Biochemist: One phenylalanine stands out at this site, in the greasy N-terminal stretch of our target, a DUF3887 domain-containing protein from Halalkalibacter.

The target is: MNMKKYVSVFAAGLIALMLASCGNEEGDAGNTEGVEEKERIAETFIQQLADGNYNEAREQFDETMREAISETELAQTWEEIELQLGAFIEYEYQSTEVEDGFTIVLLEGLFEGQDVILSVSINENDEISGFYIH

The starting nanobody is: QVQLQESGGGLVQPGGSLRLSCAASGSTFIILAMGWYRQAPGKQRELVAAILKNGKTDYADSVKGRFTISRDNAKNTVYLQMNSLKPEDTAVYYCTAKSFVSEDPYWGQGTQVTVSS

Predicted starting complex, target first:
């Protein structure tokens, strides 16, 4: 009952179903190779959005997300985020979790009006499979 | 804040058809996925059908071939055409939607579908 089994039907990188499982057992804890690269990918993605480089940011998506979200729609999403939270100032790395073959990188996003958590989920192929704001 | 408004439920005889509709309003972000879950008395809520913005669909085995999900992206509206209805399809049907940047999906209040001879 506690498992969020809905991810498969919403496909678009919804690995976030396990974000509430912080502190769980390290089921795949032995495979931390490549985590630093995925952290760099997440940080680069946020900086690309902040710099207005939406085409480059979108190119980091997996196929499902690229097919679902156009460059224009990604730009509109970031602009709406800044409308609601104020202009983006900077990010600060917070933590990384590996879950079910996905790497979830959490960055603290500092915006003029409010600080939030930016969650970037990355699959085993170094492709972004999810982007969420908490 | 996204609000989901279902319509189209009701009472129908076995073998009949119903068409459910659900419109999402208040979303400032793209709605990536929309779908339907149902819950019969005494049972857990279960997926019926889901559809992504790009048109990809998924169905529960129990409804494949009888139900068809579709969506109108411009209106943020999802439809469920339910044909060849059986008494076991009786349930409250809930609309759900997942926006691009929100981790949790949104849920409607539900619409009753009753299939009774």

How do they meet?

Structural biologist: Numbering sequentially along each chain, that residue is target F10. The binder's CDR1 lays F29 against target T77, E80, I81 and Q84, while K53 in CDR2 salt-bridges target E73. In CDR3, F100 occupies a hydrophobic patch and V101 pairs backbones with target I133. All structures and binding effects here are computed, not measured.

Biochemist: The first step swaps binder A to G at position 50 and T to N at position 96, which touch target V9 and F10 respectively. What is the predicted consequence for engagement?

Structural biologist: Probably no change, so the parent sequence, our best so far, stays. The binder shifts, G50 grazes target I15 and N96 has no steady partner. Neither old contact seems essential.

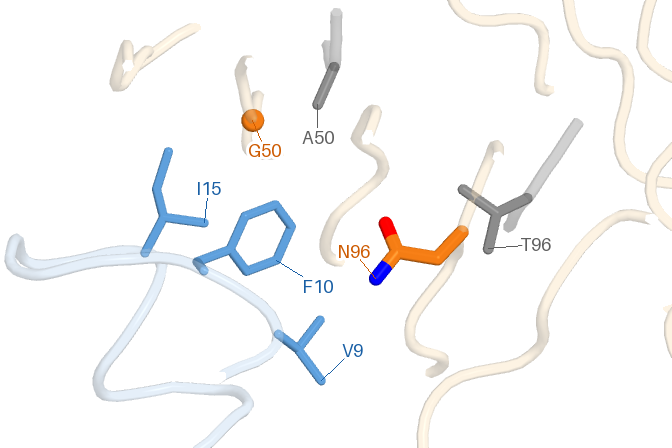
A to G at position 50 and T to N at position 96, old side chains gray and new orange, with target V9, F10 and I15 blue. These views use one predicted model apiece and draw its polar contacts as dashes; the description keeps to bonds found in a majority of the models.

Biochemist: Take A to V at position 33, against target F10, and P to L at position 105, without steady contact. A weaker or stronger partner?

Structural biologist: Stronger, by prediction, and both carry forward. In a shifted pose, both meet target F10, and binder N54 reaches target E67 and A68. Larger aliphatic groups may cover the aromatic ring better.

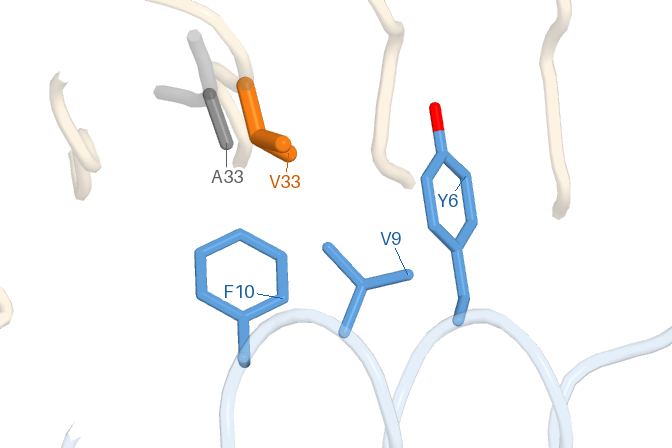
A to V at position 33, with target Y6, V9 and F10.

Biochemist: Is binding diminished by L to R at position 52, touching target M1 and Y6, plus T to L at position 96, grazing F10?

Structural biologist: Yes, predicted binding falls. R52 moves to target M18 and L96 to L14. The shift separates binder N54 from target E67 and A68, which may explain the loss.

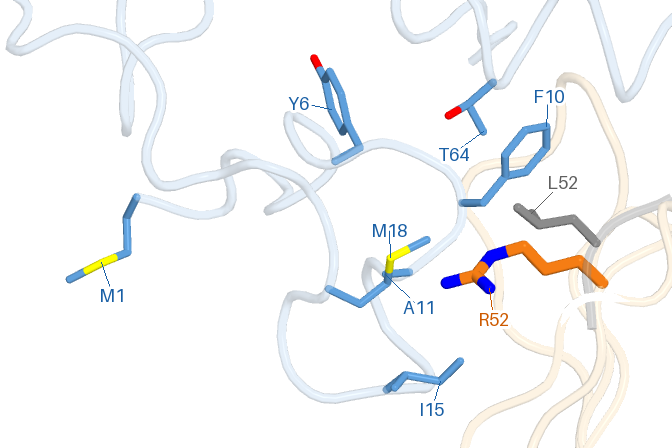
L to R at position 52, with target M1, Y6 and M18.

Biochemist: Predict engagement after T to S at position 28, against target E80, and S to L at position 102, grazing Y132.

Structural biologist: Probably stronger, and both join the parent sequence. S28 keeps target E80, while L102 only brushes Y132 and I133. The benefit may be indirect: binder L32 and V101 gain contact with target I69 and I133, though binder F100 leaves F131.

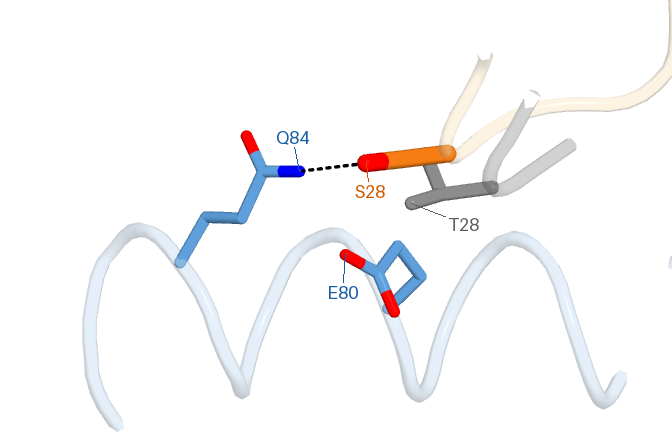
T to S at position 28, with target E80 and Q84.

Biochemist: Binder F100 nestles among target M65, I69, L74 and T77, and L102 brushes Y132 and I133. Weaker or stronger with F to D at position 100 and L to M at position 102?

Structural biologist: Weaker, the prediction suggests. D100 hydrogen-bonds to target T77 and M102 rests on I133, but binder I30 loses target I69. A carboxylate probably suits this greasy patch poorly.

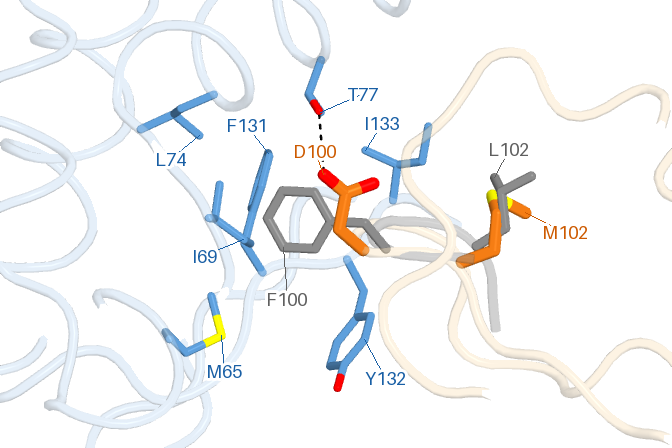
F to D at position 100 and L to M at position 102, with target M65, I69, L74, T77 and I133.

Biochemist: Binder N54 hydrogen-bonds to target E67 and touches A68; D104 lacks steady contact. Do N to R at position 54 and D to M at position 104 diminish binding?

Structural biologist: Yes, greatly, as modelled. R54 merely skims target E67 through S70 and E73, M104 stays unengaged, and binder K53 loses its bond to the target's A68 backbone. Arginine may be too long for this polar fit.

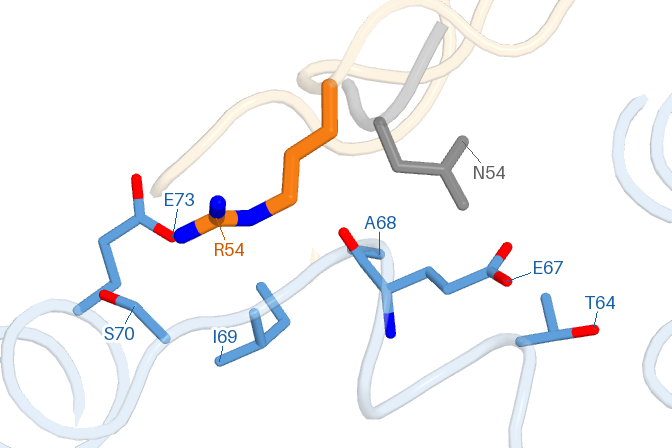
N to R at position 54, with target E67, A68 and E73.

Biochemist: What do you expect from D to R at position 104 and L to V at position 105? Neither currently holds the target steadily.

Structural biologist: Probably no change in predicted engagement, so neither is kept. R104 remains free and V105 grazes target V7 and M18. So little contact may explain the tolerance.

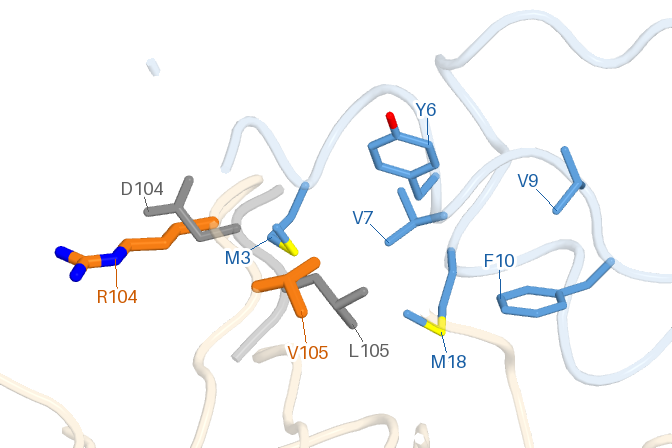
D to R at position 104 and L to V at position 105, with target V7, F10 and M18.

Biochemist: Consider S to R at position 28, beside target E80, with D to P at position 104, which is unengaged. A weaker or stronger partner?

Structural biologist: Much weaker, by prediction. The binder repositions, with R28 hydrogen-bonding to target Q114 and the D115 and H134 backbones, and P104 meeting Y132. Binder L32 loses target I69. The new bonds apparently cannot compensate for the displacement.

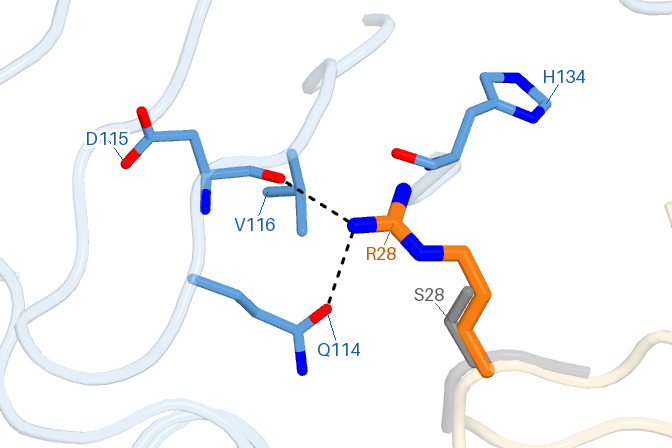
S to R at position 28, the old binder overlaid on the new pose, with target Q114, D115 and H134.

Biochemist: Binder K98 and E103 touch target Y132, and E103 hydrogen-bonds to H134. Is binding diminished by K to I at position 98 and E to K at position 103?

Structural biologist: No, it is predicted to be about equal, and the parent sequence stays. The pose shifts and I98 disengages, while K103 lies against target Y132 and H134 without the hydrogen bond, which seems dispensable.

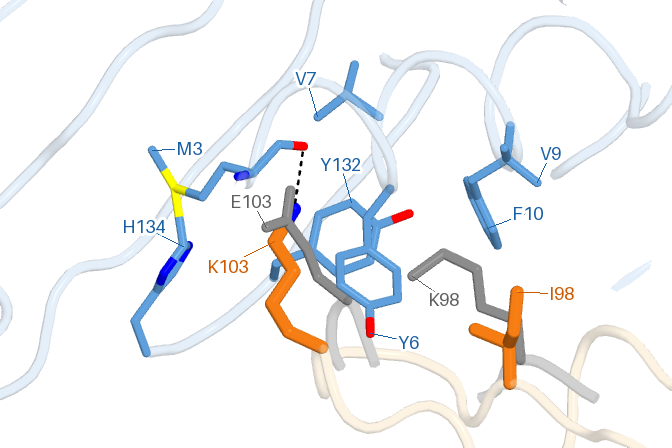
K to I at position 98 and E to K at position 103, with target Y132 and H134.

Biochemist: Predict the consequence of S to F at position 28, on target E80, and L to V at position 102, brushing Y132 and I133.

Structural biologist: Probably weaker engagement. F28 keeps target E80 and V102 grazes Y132. Binder F100 regains target F131, but the shifted pose detaches binder N54 from target E67 and A68, plausibly the greater cost.

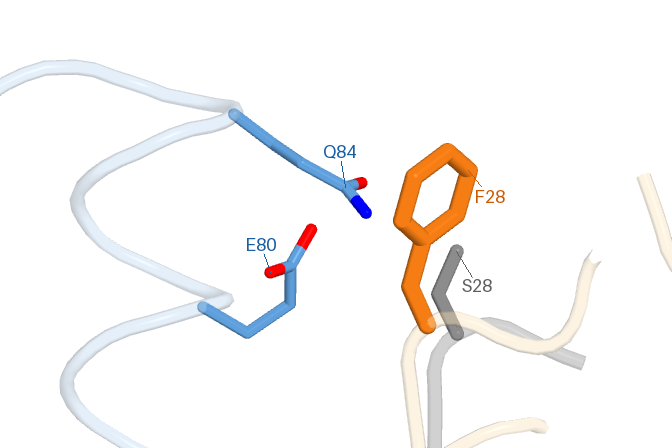
S to F at position 28, with target E80 and Q84.

Biochemist: This step has V to Y at position 33, on target F10, and K to N at position 98, on Y132. Weaker or stronger?

Structural biologist: Apparently neither, as computed, so both are dropped. Y33 settles on target V9, N98 grazes it, and binder F100 regains target F131 as the pose moves. Gains and losses may cancel.

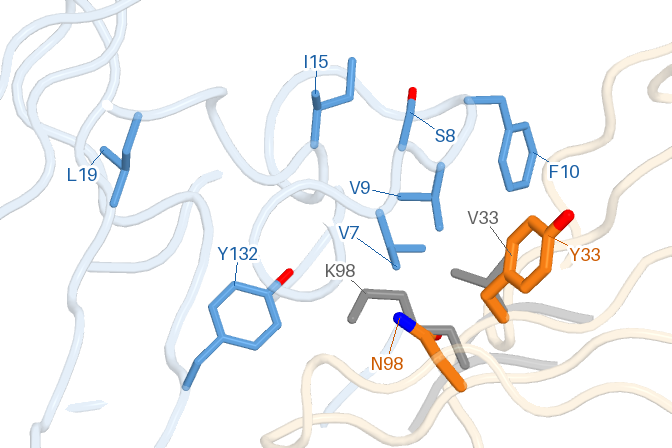
V to Y at position 33 and K to N at position 98, with target V9, F10 and Y132.

Biochemist: Binder N54 and K56 hydrogen-bond to target E67 and T64 respectively. Do N to L at position 54 and K to D at position 56 diminish binding?

Structural biologist: Yes, predicted binding drops, despite a shifted pose where D56 salt-bridges target K5 and binder S28 bonds to target E80. L54 still touches target E67 and A68, but its side chain cannot hydrogen-bond, which may matter.

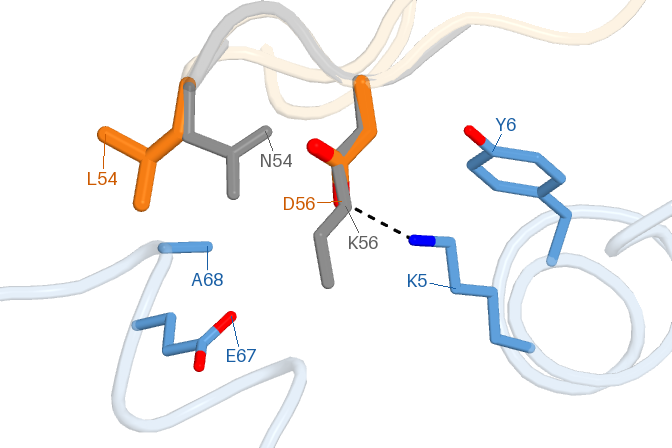
N to L at position 54 and K to D at position 56, the old binder overlaid on the new pose, with target K5, E67 and A68.

Biochemist: What is predicted for L to W at position 52, now against target A68, and V to W at position 101, against F131 and I133?

Structural biologist: Probably far weaker engagement. In an altered pose, W52 meets target G13 and L14. W101 keeps its backbone bond but takes target T77 and I81 from binder F29, and binder S28 loses target E80. The indole seems to crowd out CDR1.

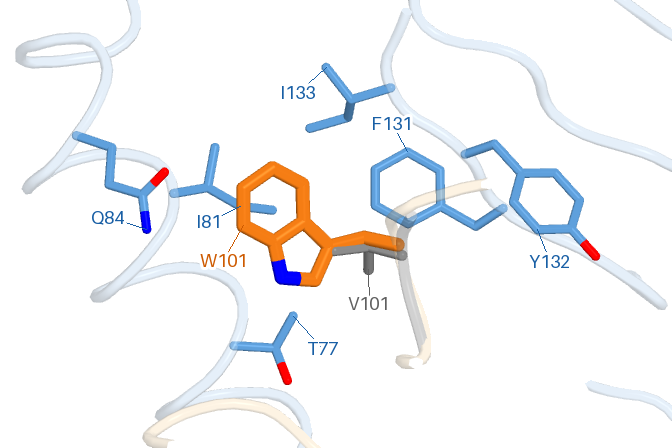
V to W at position 101, with target T77, I81 and I133.

Biochemist: Take K to N at position 56, bonded to target T64, and K to Q at position 98, on Y132. A weaker or stronger partner?

Structural biologist: Stronger, the prediction suggests, and both enter the parent sequence. N56 only brushes target T64, and Q98 rests on F10. Binder F100 recovers target F131, though L32 loses I69. Neutral amides may sit more comfortably than lysines near this hydrophobic surface, but neither swap is isolated.

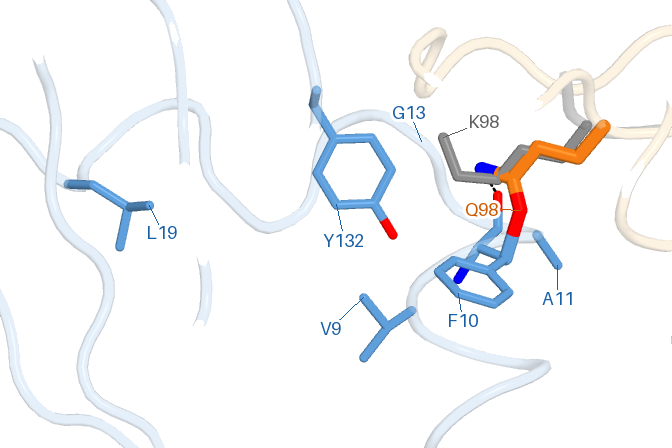
K to Q at position 98, with target F10 and Y132.

Biochemist: Is binding diminished by N to I at position 54, bonded to target E67, and F to Y at position 100, in its hydrophobic patch?

Structural biologist: Yes, sharply, as modelled. The pose shifts, and I54 touches target E67 and A68 without hydrogen-bonding. Y100 keeps target I69 and F131, bonding to the latter's backbone, but loses M65, L74 and T77. Both swaps plausibly mismatch the local polarity.

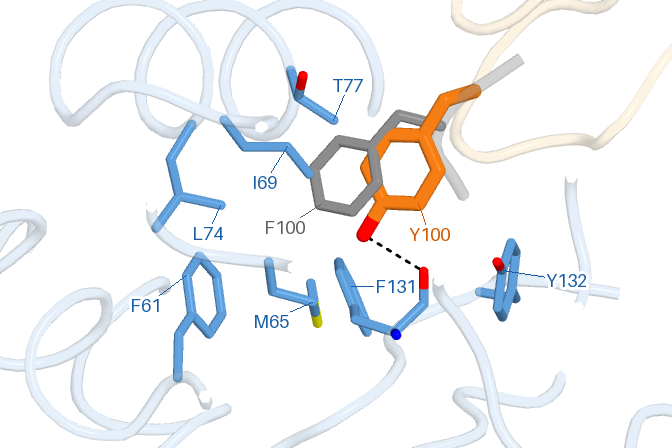
F to Y at position 100, with target M65, I69, L74, T77 and F131.

Biochemist: Predict engagement after L to P at position 102, now against target I133, and L to F at position 105, without steady contact.

Structural biologist: Probably far weaker. No reliable pose emerges, so contacts cannot explain it. Proline might distort the backbone beside binder V101.

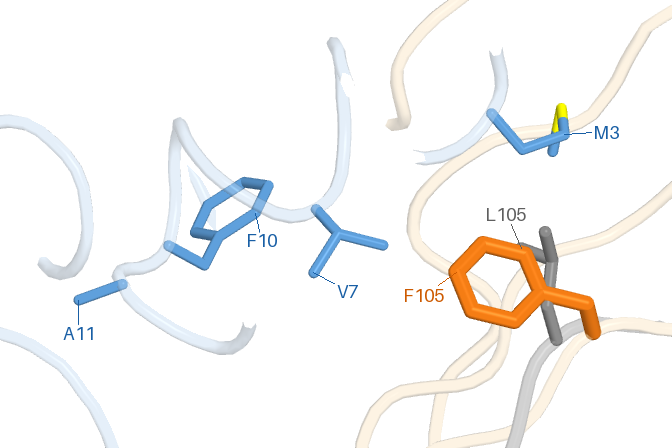
L to F at position 105, with target M3, V7, F10 and A11.

Biochemist: Which design comes out best?

Structural biologist: The one carrying S28, V33, N56, Q98, L102 and L105, predicted to bind far better than the start, with a confidently modelled interface.

Its sequence is: QVQLQESGGGLVQPGGSLRLSCAASGSSFIILVMGWYRQAPGKQRELVAAILKNGNTDYADSVKGRFTISRDNAKNTVYLQMNSLKPEDTAVYYCTAQSFVLEDLYWGQGTQVTVSS

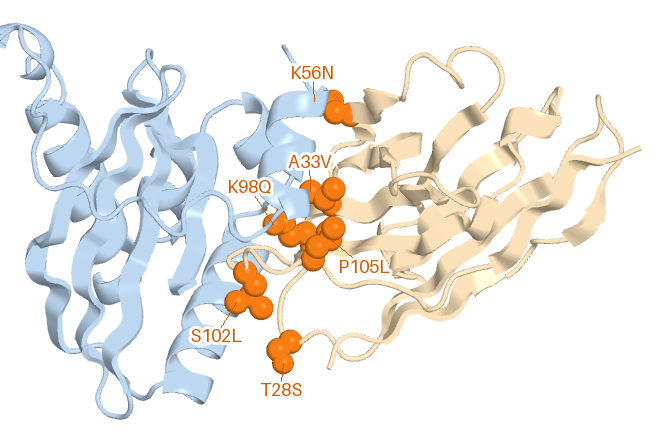
The final complex, target pale blue and binder pale orange, with side chains that differ from the start as orange spheres.

Biochemist: So what does this target want?

Structural biologist: The predictions favor a hydrophobic center: binder F29 and I30 on the target's helical face, F100 among target M65, I69, L74, T77 and F131, and a compact V101 pairing backbones with target I133, flanked by binder L102. Binder L32, V33 and Q98 cover target F10. Around that, they favor a small residue at binder position 28, K53 opposite target E73, and N54 hydrogen-bonding to target E67. Binder positions 98 and 103 tolerate varied chemistry.

Because swaps come in pairs, individual blame is an inference. Still, the predictions argue against bulk at binder positions 28, 52 and 101, added polarity at 100, proline at 102, and trading the amide at 54 for arginine or a hydrophobe.